Side-chain changes in a minibinder for an Azospirillum transcriptional regulator

Our target is a helix-turn-helix transcriptional regulator from Azospirillum.

Target sequence, possibly a single domain: MSALTTRLRCRMDFLGLGVDETAVRVGVRYKVFSRYIAGTAKQNLHPDRFIRLCTVLAVTPDQAFGLAPMPGVDSDAPSDPDTCVSERIRASLSVLDASALRLAADLLESVAKGSVVQGVASHEVS

Starting minibinder sequence: SMYDIRRIVNALKRIARQQGLSLEEFLIKYGAPEKDAREFARLVKEGRPRISKNILSAAFRIAMANQ

Folding the sequences together gives this model.
Amino acid sequence: MSALTTRLRCRMDFLGLGVDETAVRVGVRYKVFSRYIAGTAKQNLHPDRFIRLCTVLAVTPDQAFGLAPMPGVDSDAPSDPDTCVSERIRASLSVLDASALRLAADLLESVAKGSVVQGVASHEVS
Amino acid sequence: SMYDIRRIVNALKRIARQQGLSLEEFLIKYGAPEKDAREFARLVKEGRPRISKNILSAAFRIAMANQ
Repeated sequence: MSALTTRLRCRMDFLGLGVDETAVRVGVRYKVFSRYIAGTAKQNLHPDRFIRLCTVLAVTPDQAFGLAPMPGVDSDAPSDPDTCVSERIRASLSVLDASALRLAADLLESVAKGSVVQGVASHEVS
Repeated sequence: SMYDIRRIVNALKRIARQQGLSLEEFLIKYGAPEKDAREFARLVKEGRPRISKNILSAAFRIAMANQ
């Protein structure tokens, strides 16, 4: 559950971004964002807010979920190994994160709804 | 979780259809290894979809690119 938010906290620390600053830039109330980033929230961010968060942290969702390297968190050549980050990442990457699947589903459904509405109407001509 | 996998599969198929691509071609376009994309497409046809890390990574790339 917390692998994503642990990685995002590490990225925020790497960028020198506080929780309050990040919440403002993402457009989410501090209390909501604080609980989310601490890993205690019961609900994921809305897809639009999650994409905004990735933009604010200059990462992609696959980097956030550990499917691609995230600079400052997942160095290929560890110049100074961060044991805490490495241990958390390793413990969380042994199984596909259920929250990653849920979020990918949420994001893709949002995209598909926009595409389906426009494309389906076009194909009914004739 | 199986529900979320089915949600991902259905959304990917819809977006791929809108772009005029097979599911396999669509995933390869967004960086899935050819072997992984082929296997995933076959499992979807068999009603037994399984999402690997490589497929999930491509799914996220698709979501970001098609905002």

All structures and effects on binding are computed predictions that have not been checked by experiment.

We begin with I8V, which performs about as well in silico as its parent, the starting design. Ile8, in the binder's first helix, lies against target Leu101, Ala104, Ala105 and Leu108. The shorter valine loses Leu108, but binder Ile15 picks up that contact, perhaps compensating. We keep Ile8.

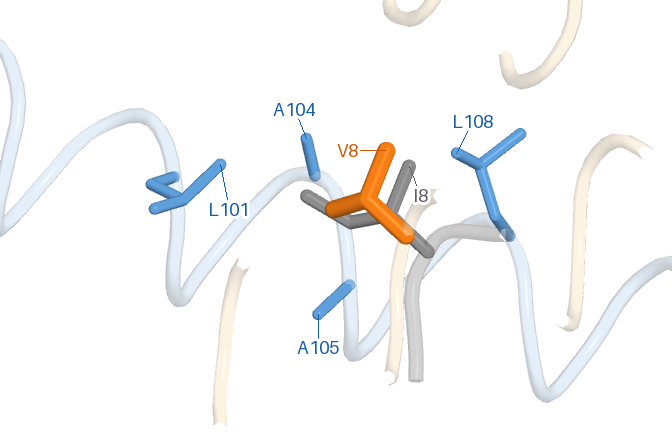
I8V beside target Leu101, Ala104, Ala105 and Leu108, with the old side chain in gray, the new in orange and the target's residues in blue. Dashes in these pictures mark polar contacts in a single prediction; the description keeps to bonds found in a majority of the models.

The mutant I15L/L56Q/A59T underperforms badly in silico, with no reliable placement on the target. In the parent, Ile15 meets target Val111 and Ala112, while in the fourth helix Leu56 meets target Leu67 and Leu101, and Ala59 grazes target Leu108. Polar groups among these leucines could be costly, though we cannot separate the three mutations.

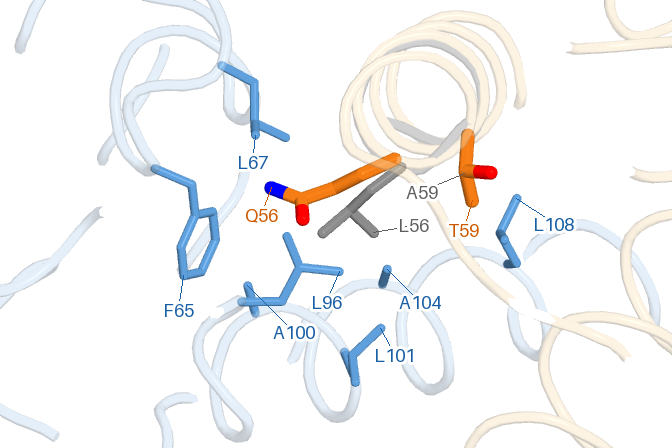
L56Q and A59T, overlaid on the parent's pose, near target Leu67, Leu101 and Leu108.

Next comes I15L/Q18V/F60I, and it outperforms the parent in silico. Leu15 keeps target Val111 and Ala112, while Val18 gives up glutamine's faint contact with target Ser115 and Val116. In the fourth helix, Phe60 reaches a broad target patch including Pro61, Asp62, Phe65, Leu67 and Leu107, whereas Ile60 touches only Pro61 and Phe65.

Binder Lys53 gains target Val95, but the salt bridge from binder Asp4 to target Arg102 disappears, as does the hydrogen bond from binder Ser57 to target Asp62. So a design can improve while shedding contacts. All three mutations go into the new parent.

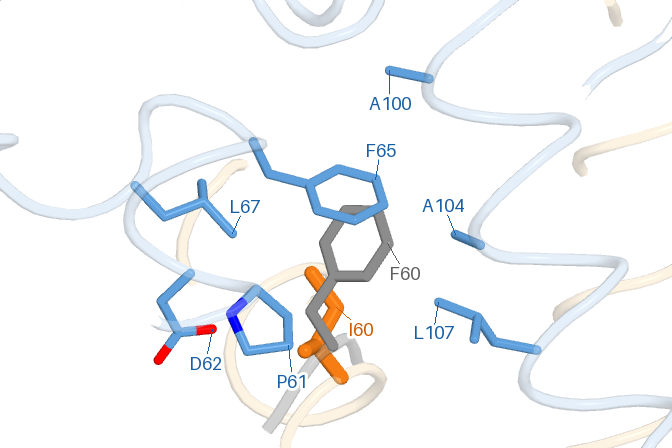
F60I among target Pro61, Asp62, Phe65, Leu67 and Leu107.

With R7F/S52I, the design underperforms sharply in silico and its binding mode becomes uncertain. Arg7, in the first helix, forms salt bridges with target Asp106 and Glu109, which phenylalanine cannot replace. Ser52, in a binder loop, has no lasting target contact, so the lost charge is the likelier cause.

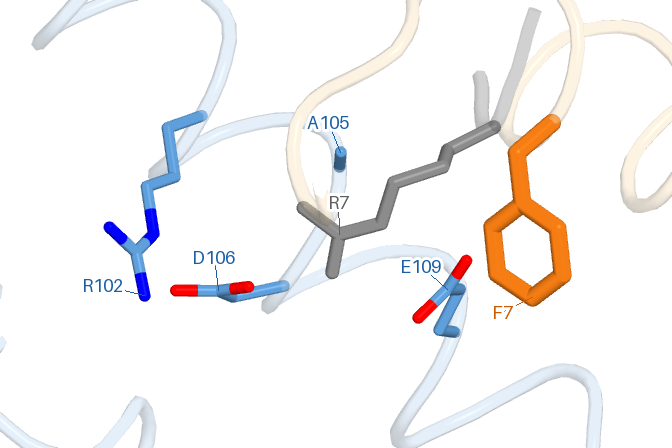
R7F, superimposed on the parent's pose, facing target Asp106 and Glu109.

L56Y/N66Y underperforms by a wide margin in silico, leaving no dependable model of the complex. The parent's Leu56 rests on target Leu67, and Asn66, late in the fourth helix, just brushes target Val111. A bulky tyrosine may be hard to accommodate at either site.

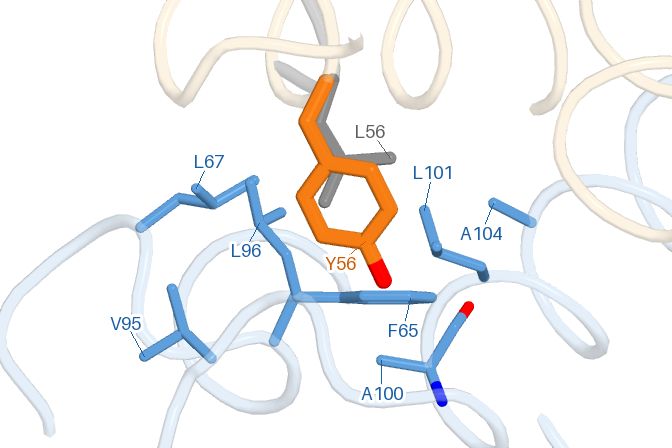
L56Y, placed on the parent's pose, near target Phe65, Leu67 and Leu101.

Now take A11P/L15V/M64W, which heavily underperforms in silico and cannot be positioned with confidence. In the parent, Ala11 sits against target Leu108 and Glu109, Leu15 against target Val111 and Ala112, and Met64 against target Ile51 and Pro61. Proline tends to break helices, valine shortens the reach, and tryptophan is much bulkier than methionine. Any of these could contribute.

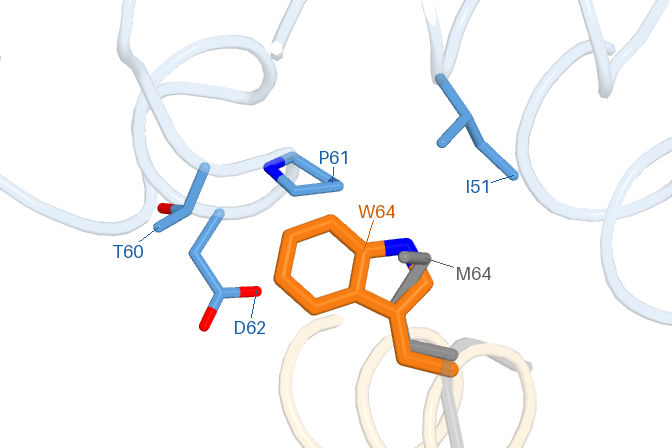
M64W, overlaid on the parent's pose, beside target Ile51 and Pro61.

For R7Q/I62V, the in silico result is marked underperformance. Gln7 hydrogen-bonds to target Glu109, but both of arginine's salt bridges are gone. Val62, in the fourth helix, makes firmer contact with target Leu108 than isoleucine did, while binder Ile5 and Leu56 lose target Leu101 and Leu67, respectively. A neutral hydrogen bond seems a poor substitute for the charge, although Val62 may share the blame.

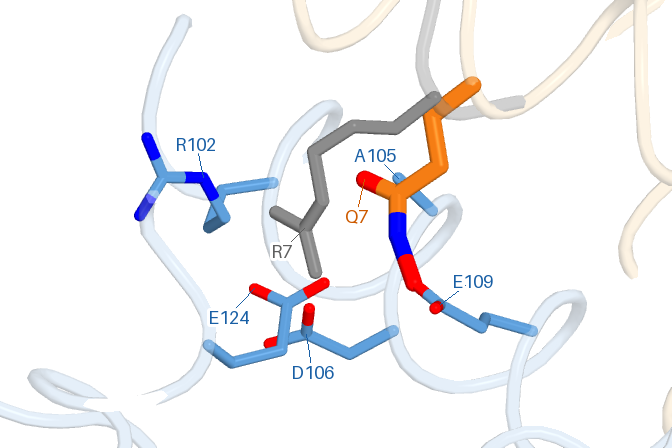
R7Q with target Arg102, Ala105, Asp106 and Glu109.

The combination L15I/A41V/I60F underperforms the parent in silico. Ile15 holds the same target partners as leucine, and position 41, in the third helix, has no regular target contact with either side chain. Phe60 recovers its broad patch, and binder Asp4 regains its salt bridge to target Arg102, while binder Lys53 loses target Val95. The added contacts do not explain the decline.

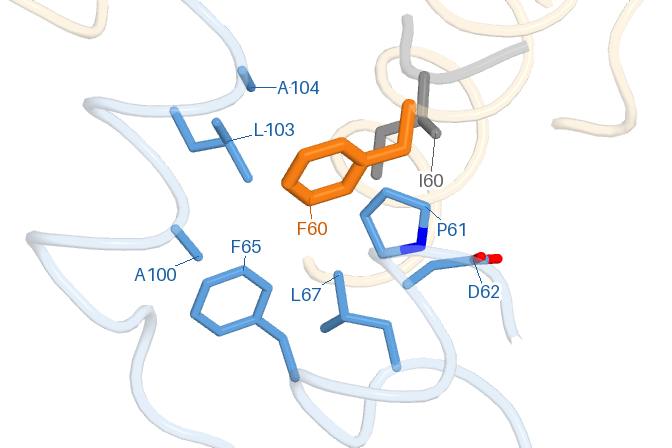
I60F among target Pro61, Asp62, Phe65, Leu67 and Leu103.

D4E/L15I runs about level with the parent in silico. Early in the first helix, the longer Glu4 keeps target Leu101 and Arg102 and adds a salt bridge to that arginine. Ile15 again meets target Val111 and Ala112. Unless the effects cancel, neither the bridge nor the choice between leucine and isoleucine matters much, which casts suspicion on Val41 or Phe60 in the previous mutant. The parent stays.

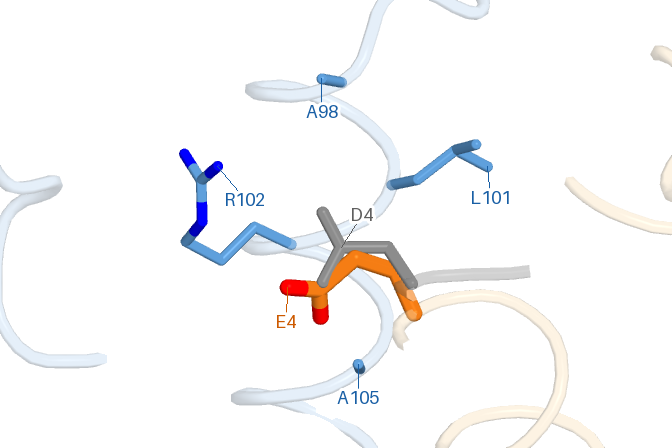
D4E next to target Leu101 and Arg102.

Our next mutant, L12M/V18H, outperforms the parent in silico. Both positions are in the first helix. Met12 contacts target Leu108, as leucine did, and His18, like valine, has no persistent target partner. Flexible methionine may fit better, or histidine may suit the helix better than valine, but the contacts offer no answer. We carry both forward.

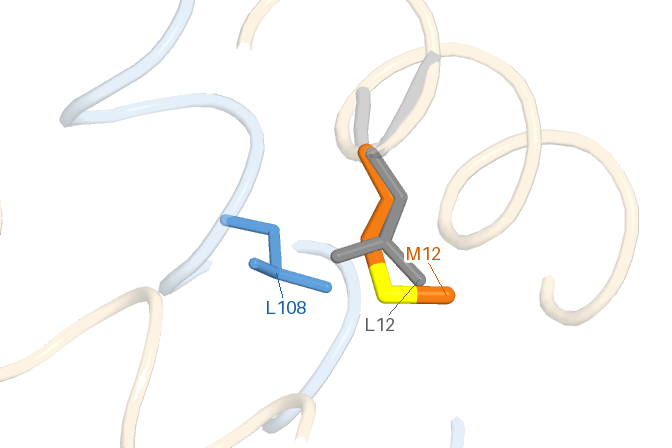
L12M against target Leu108.

D4A, on its own, outperforms that new parent in silico. Alanine keeps aspartate's contacts with target Leu101 and Arg102, and this parent has no salt bridge there to lose. Plausibly, alanine favors the helix and avoids putting a charge against a leucine. Ala4 joins the parent.

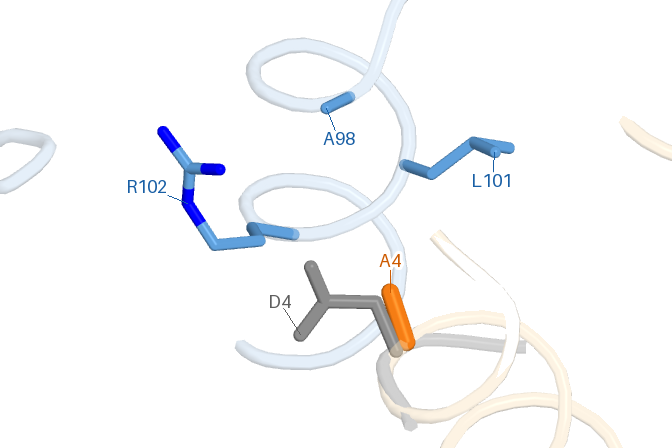
D4A beside target Ala98, Leu101 and Arg102.

R7M/I51Q strongly underperforms in silico, and the binder finds no convincing position. Methionine has much of arginine's length but no charge to offer target Asp106 and Glu109. Meanwhile, the binder's own Ile51, a loop residue touching target Leu101, becomes polar. Either loss could matter.

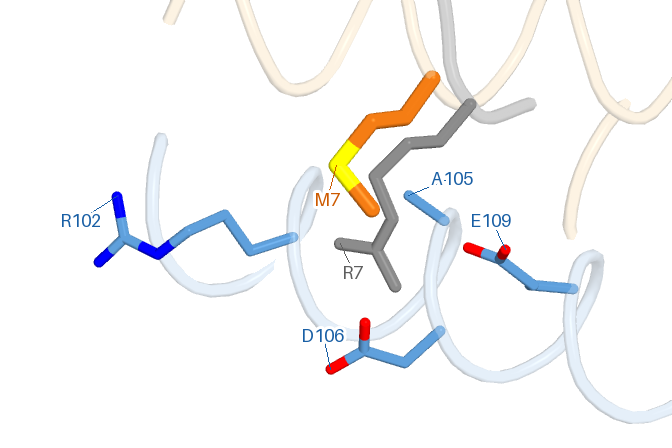
R7M, superimposed on the parent's pose, opposite target Asp106 and Glu109.

Turning to M2K/K53P/I60F, we see severe underperformance in silico. Position 2 has no sustained target contact before or after. Lys53 leans on target Leu67, which proline scarcely reaches, and proline may also alter the start of the fourth helix. Ile60 touches only target Phe65 in this parent. Phe60 spreads across the wider patch, and binder Ser57 again hydrogen-bonds to target Asp62, yet these gains do not rescue the mutant.

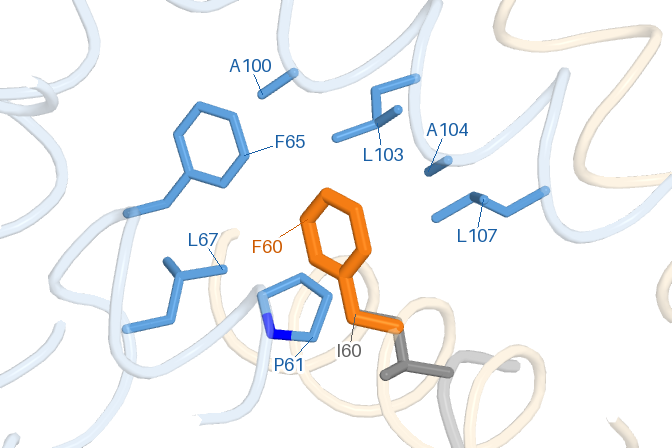
I60F surrounded by target Pro61, Phe65, Leu67 and Leu107.

The pair I60F/M64L also underperforms greatly in silico. Leu64 preserves methionine's contacts with target Ile51 and Pro61. Phe60 extends beyond target Phe65 to Pro61, Leu67, Leu103, Ala104 and Leu107, and binder Ile51 gains target Leu96. No lost contact accounts for the drop. The ring may fit awkwardly, though Leu64 could also be responsible.

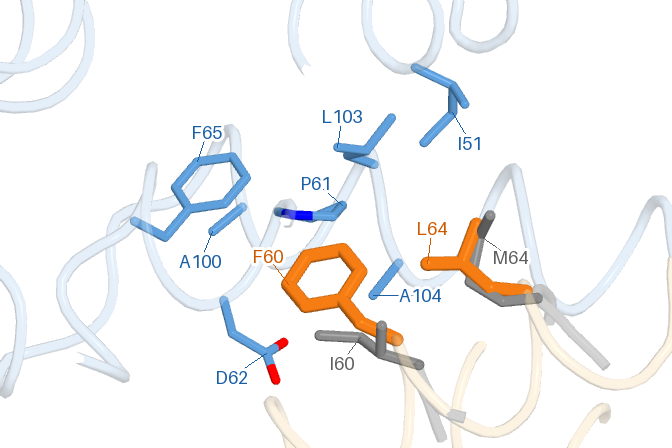
I60F and M64L with target Ile51, Pro61, Phe65 and Leu103.

In silico, R7H/M12D/R17H underperforms drastically, and no trustworthy arrangement emerges. Histidine is shorter than Arg7 and mostly neutral, so it is unlikely to preserve the bridges to target Asp106 and Glu109. Asp12 puts a charge where methionine meets target Leu108. Arg17 has no stable target contact, making the other two mutations the stronger suspects.

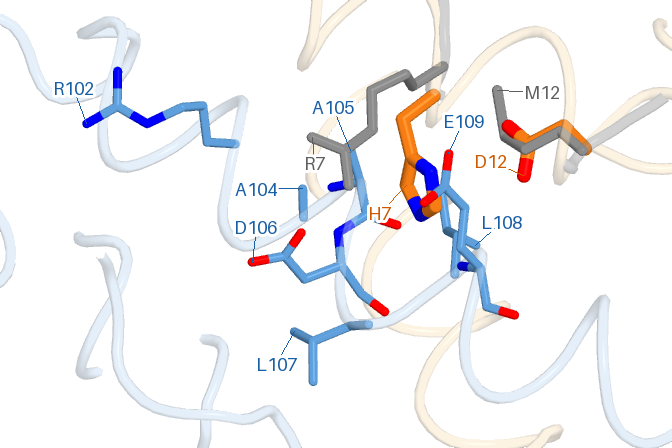
R7H and M12D, placed on the parent's pose, near target Asp106, Leu108 and Glu109.

Consider A4R/A63Y, which underperforms substantially in silico. Arg4 keeps alanine's partners but brings a positive charge close to target Arg102. In the fourth helix, Ala63 nestles against target Leu107 and Leu108, whereas tyrosine meets target Ile51, Leu107 and Val111. The binder shifts, and its Ile5, Leu56 and Met64 lose target Leu101, Leu67 and Ile51, respectively. Repulsion and crowding are both reasonable explanations.

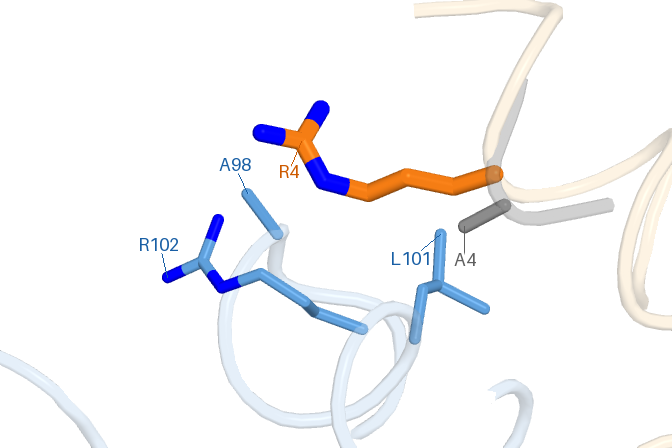
A4R near target Ala98, Leu101 and Arg102.

A4D/I60F restores two starting residues and underperforms by a large margin in silico. Asp4 forms a salt bridge with target Arg102, and Phe60 regains its broad patch, but binder Leu56 loses target Leu96 and binder Arg7 now lies near the like-charged target Arg102. We have seen alanine beat aspartate at position 4 in isolation, so that reversal probably explains some of the loss, with Phe60 possibly adding to it.

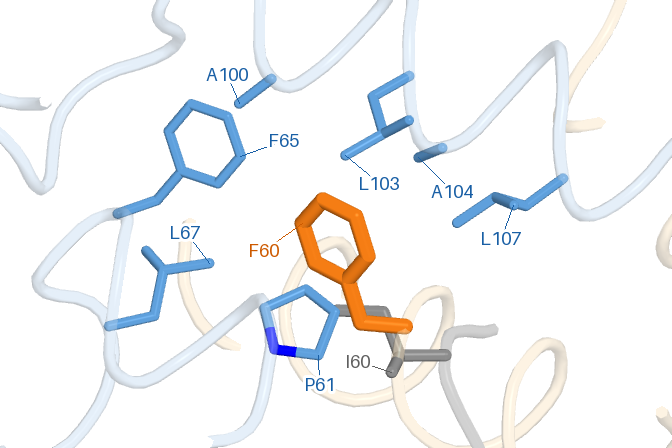
I60F beside target Pro61, Phe65, Leu67, Leu103 and Leu107.

The best design overall is therefore the parent carrying D4A/L12M/I15L/Q18H/F60I. It far outperforms the starting design in silico, and its interface is predicted with confidence.

Final minibinder sequence: SMYAIRRIVNAMKRLARHQGLSLEEFLIKYGAPEKDAREFARLVKEGRPRISKNILSAAIRIAMANQ

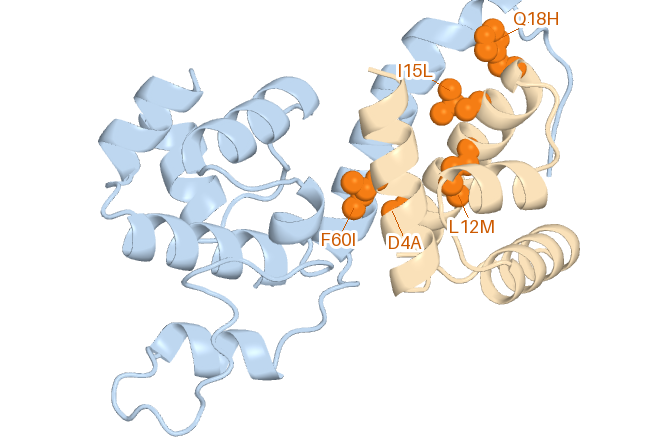
The final complex, with the target in pale blue, the binder in pale orange and side chains that differ from the start as orange spheres.

So what does this target want? The predictions favor a mostly nonpolar face built from the binder's first and fourth helices. Binder Ile5, Ile8 and the loop's Ile51 cover target Leu101, while binder Ile8, Ala11, Met12, Ile62 and Ala63 gather around target Leu108. Leucine or isoleucine at position 15 suits target Val111 and Ala112. Binder Lys53 and Leu56 meet target Leu67, and binder Met64 meets target Ile51 and Pro61.

They also favor arginine at position 7, pairing with target Asp106 and Glu109, and small, neutral alanine at position 4, where a salt bridge brings no evident benefit. At position 60 they lean toward isoleucine against target Phe65, since every mutant restoring phenylalanine underperforms in silico despite the ring's wider reach.

The models argue against removing the charge at position 7, putting polar groups at 12, 51 or 56, adding bulky rings at 56, 63 or 64, and placing proline in the contacting helices. These cautions, like the preference at position 60, come from combined mutations, so they describe patterns without isolating a cause.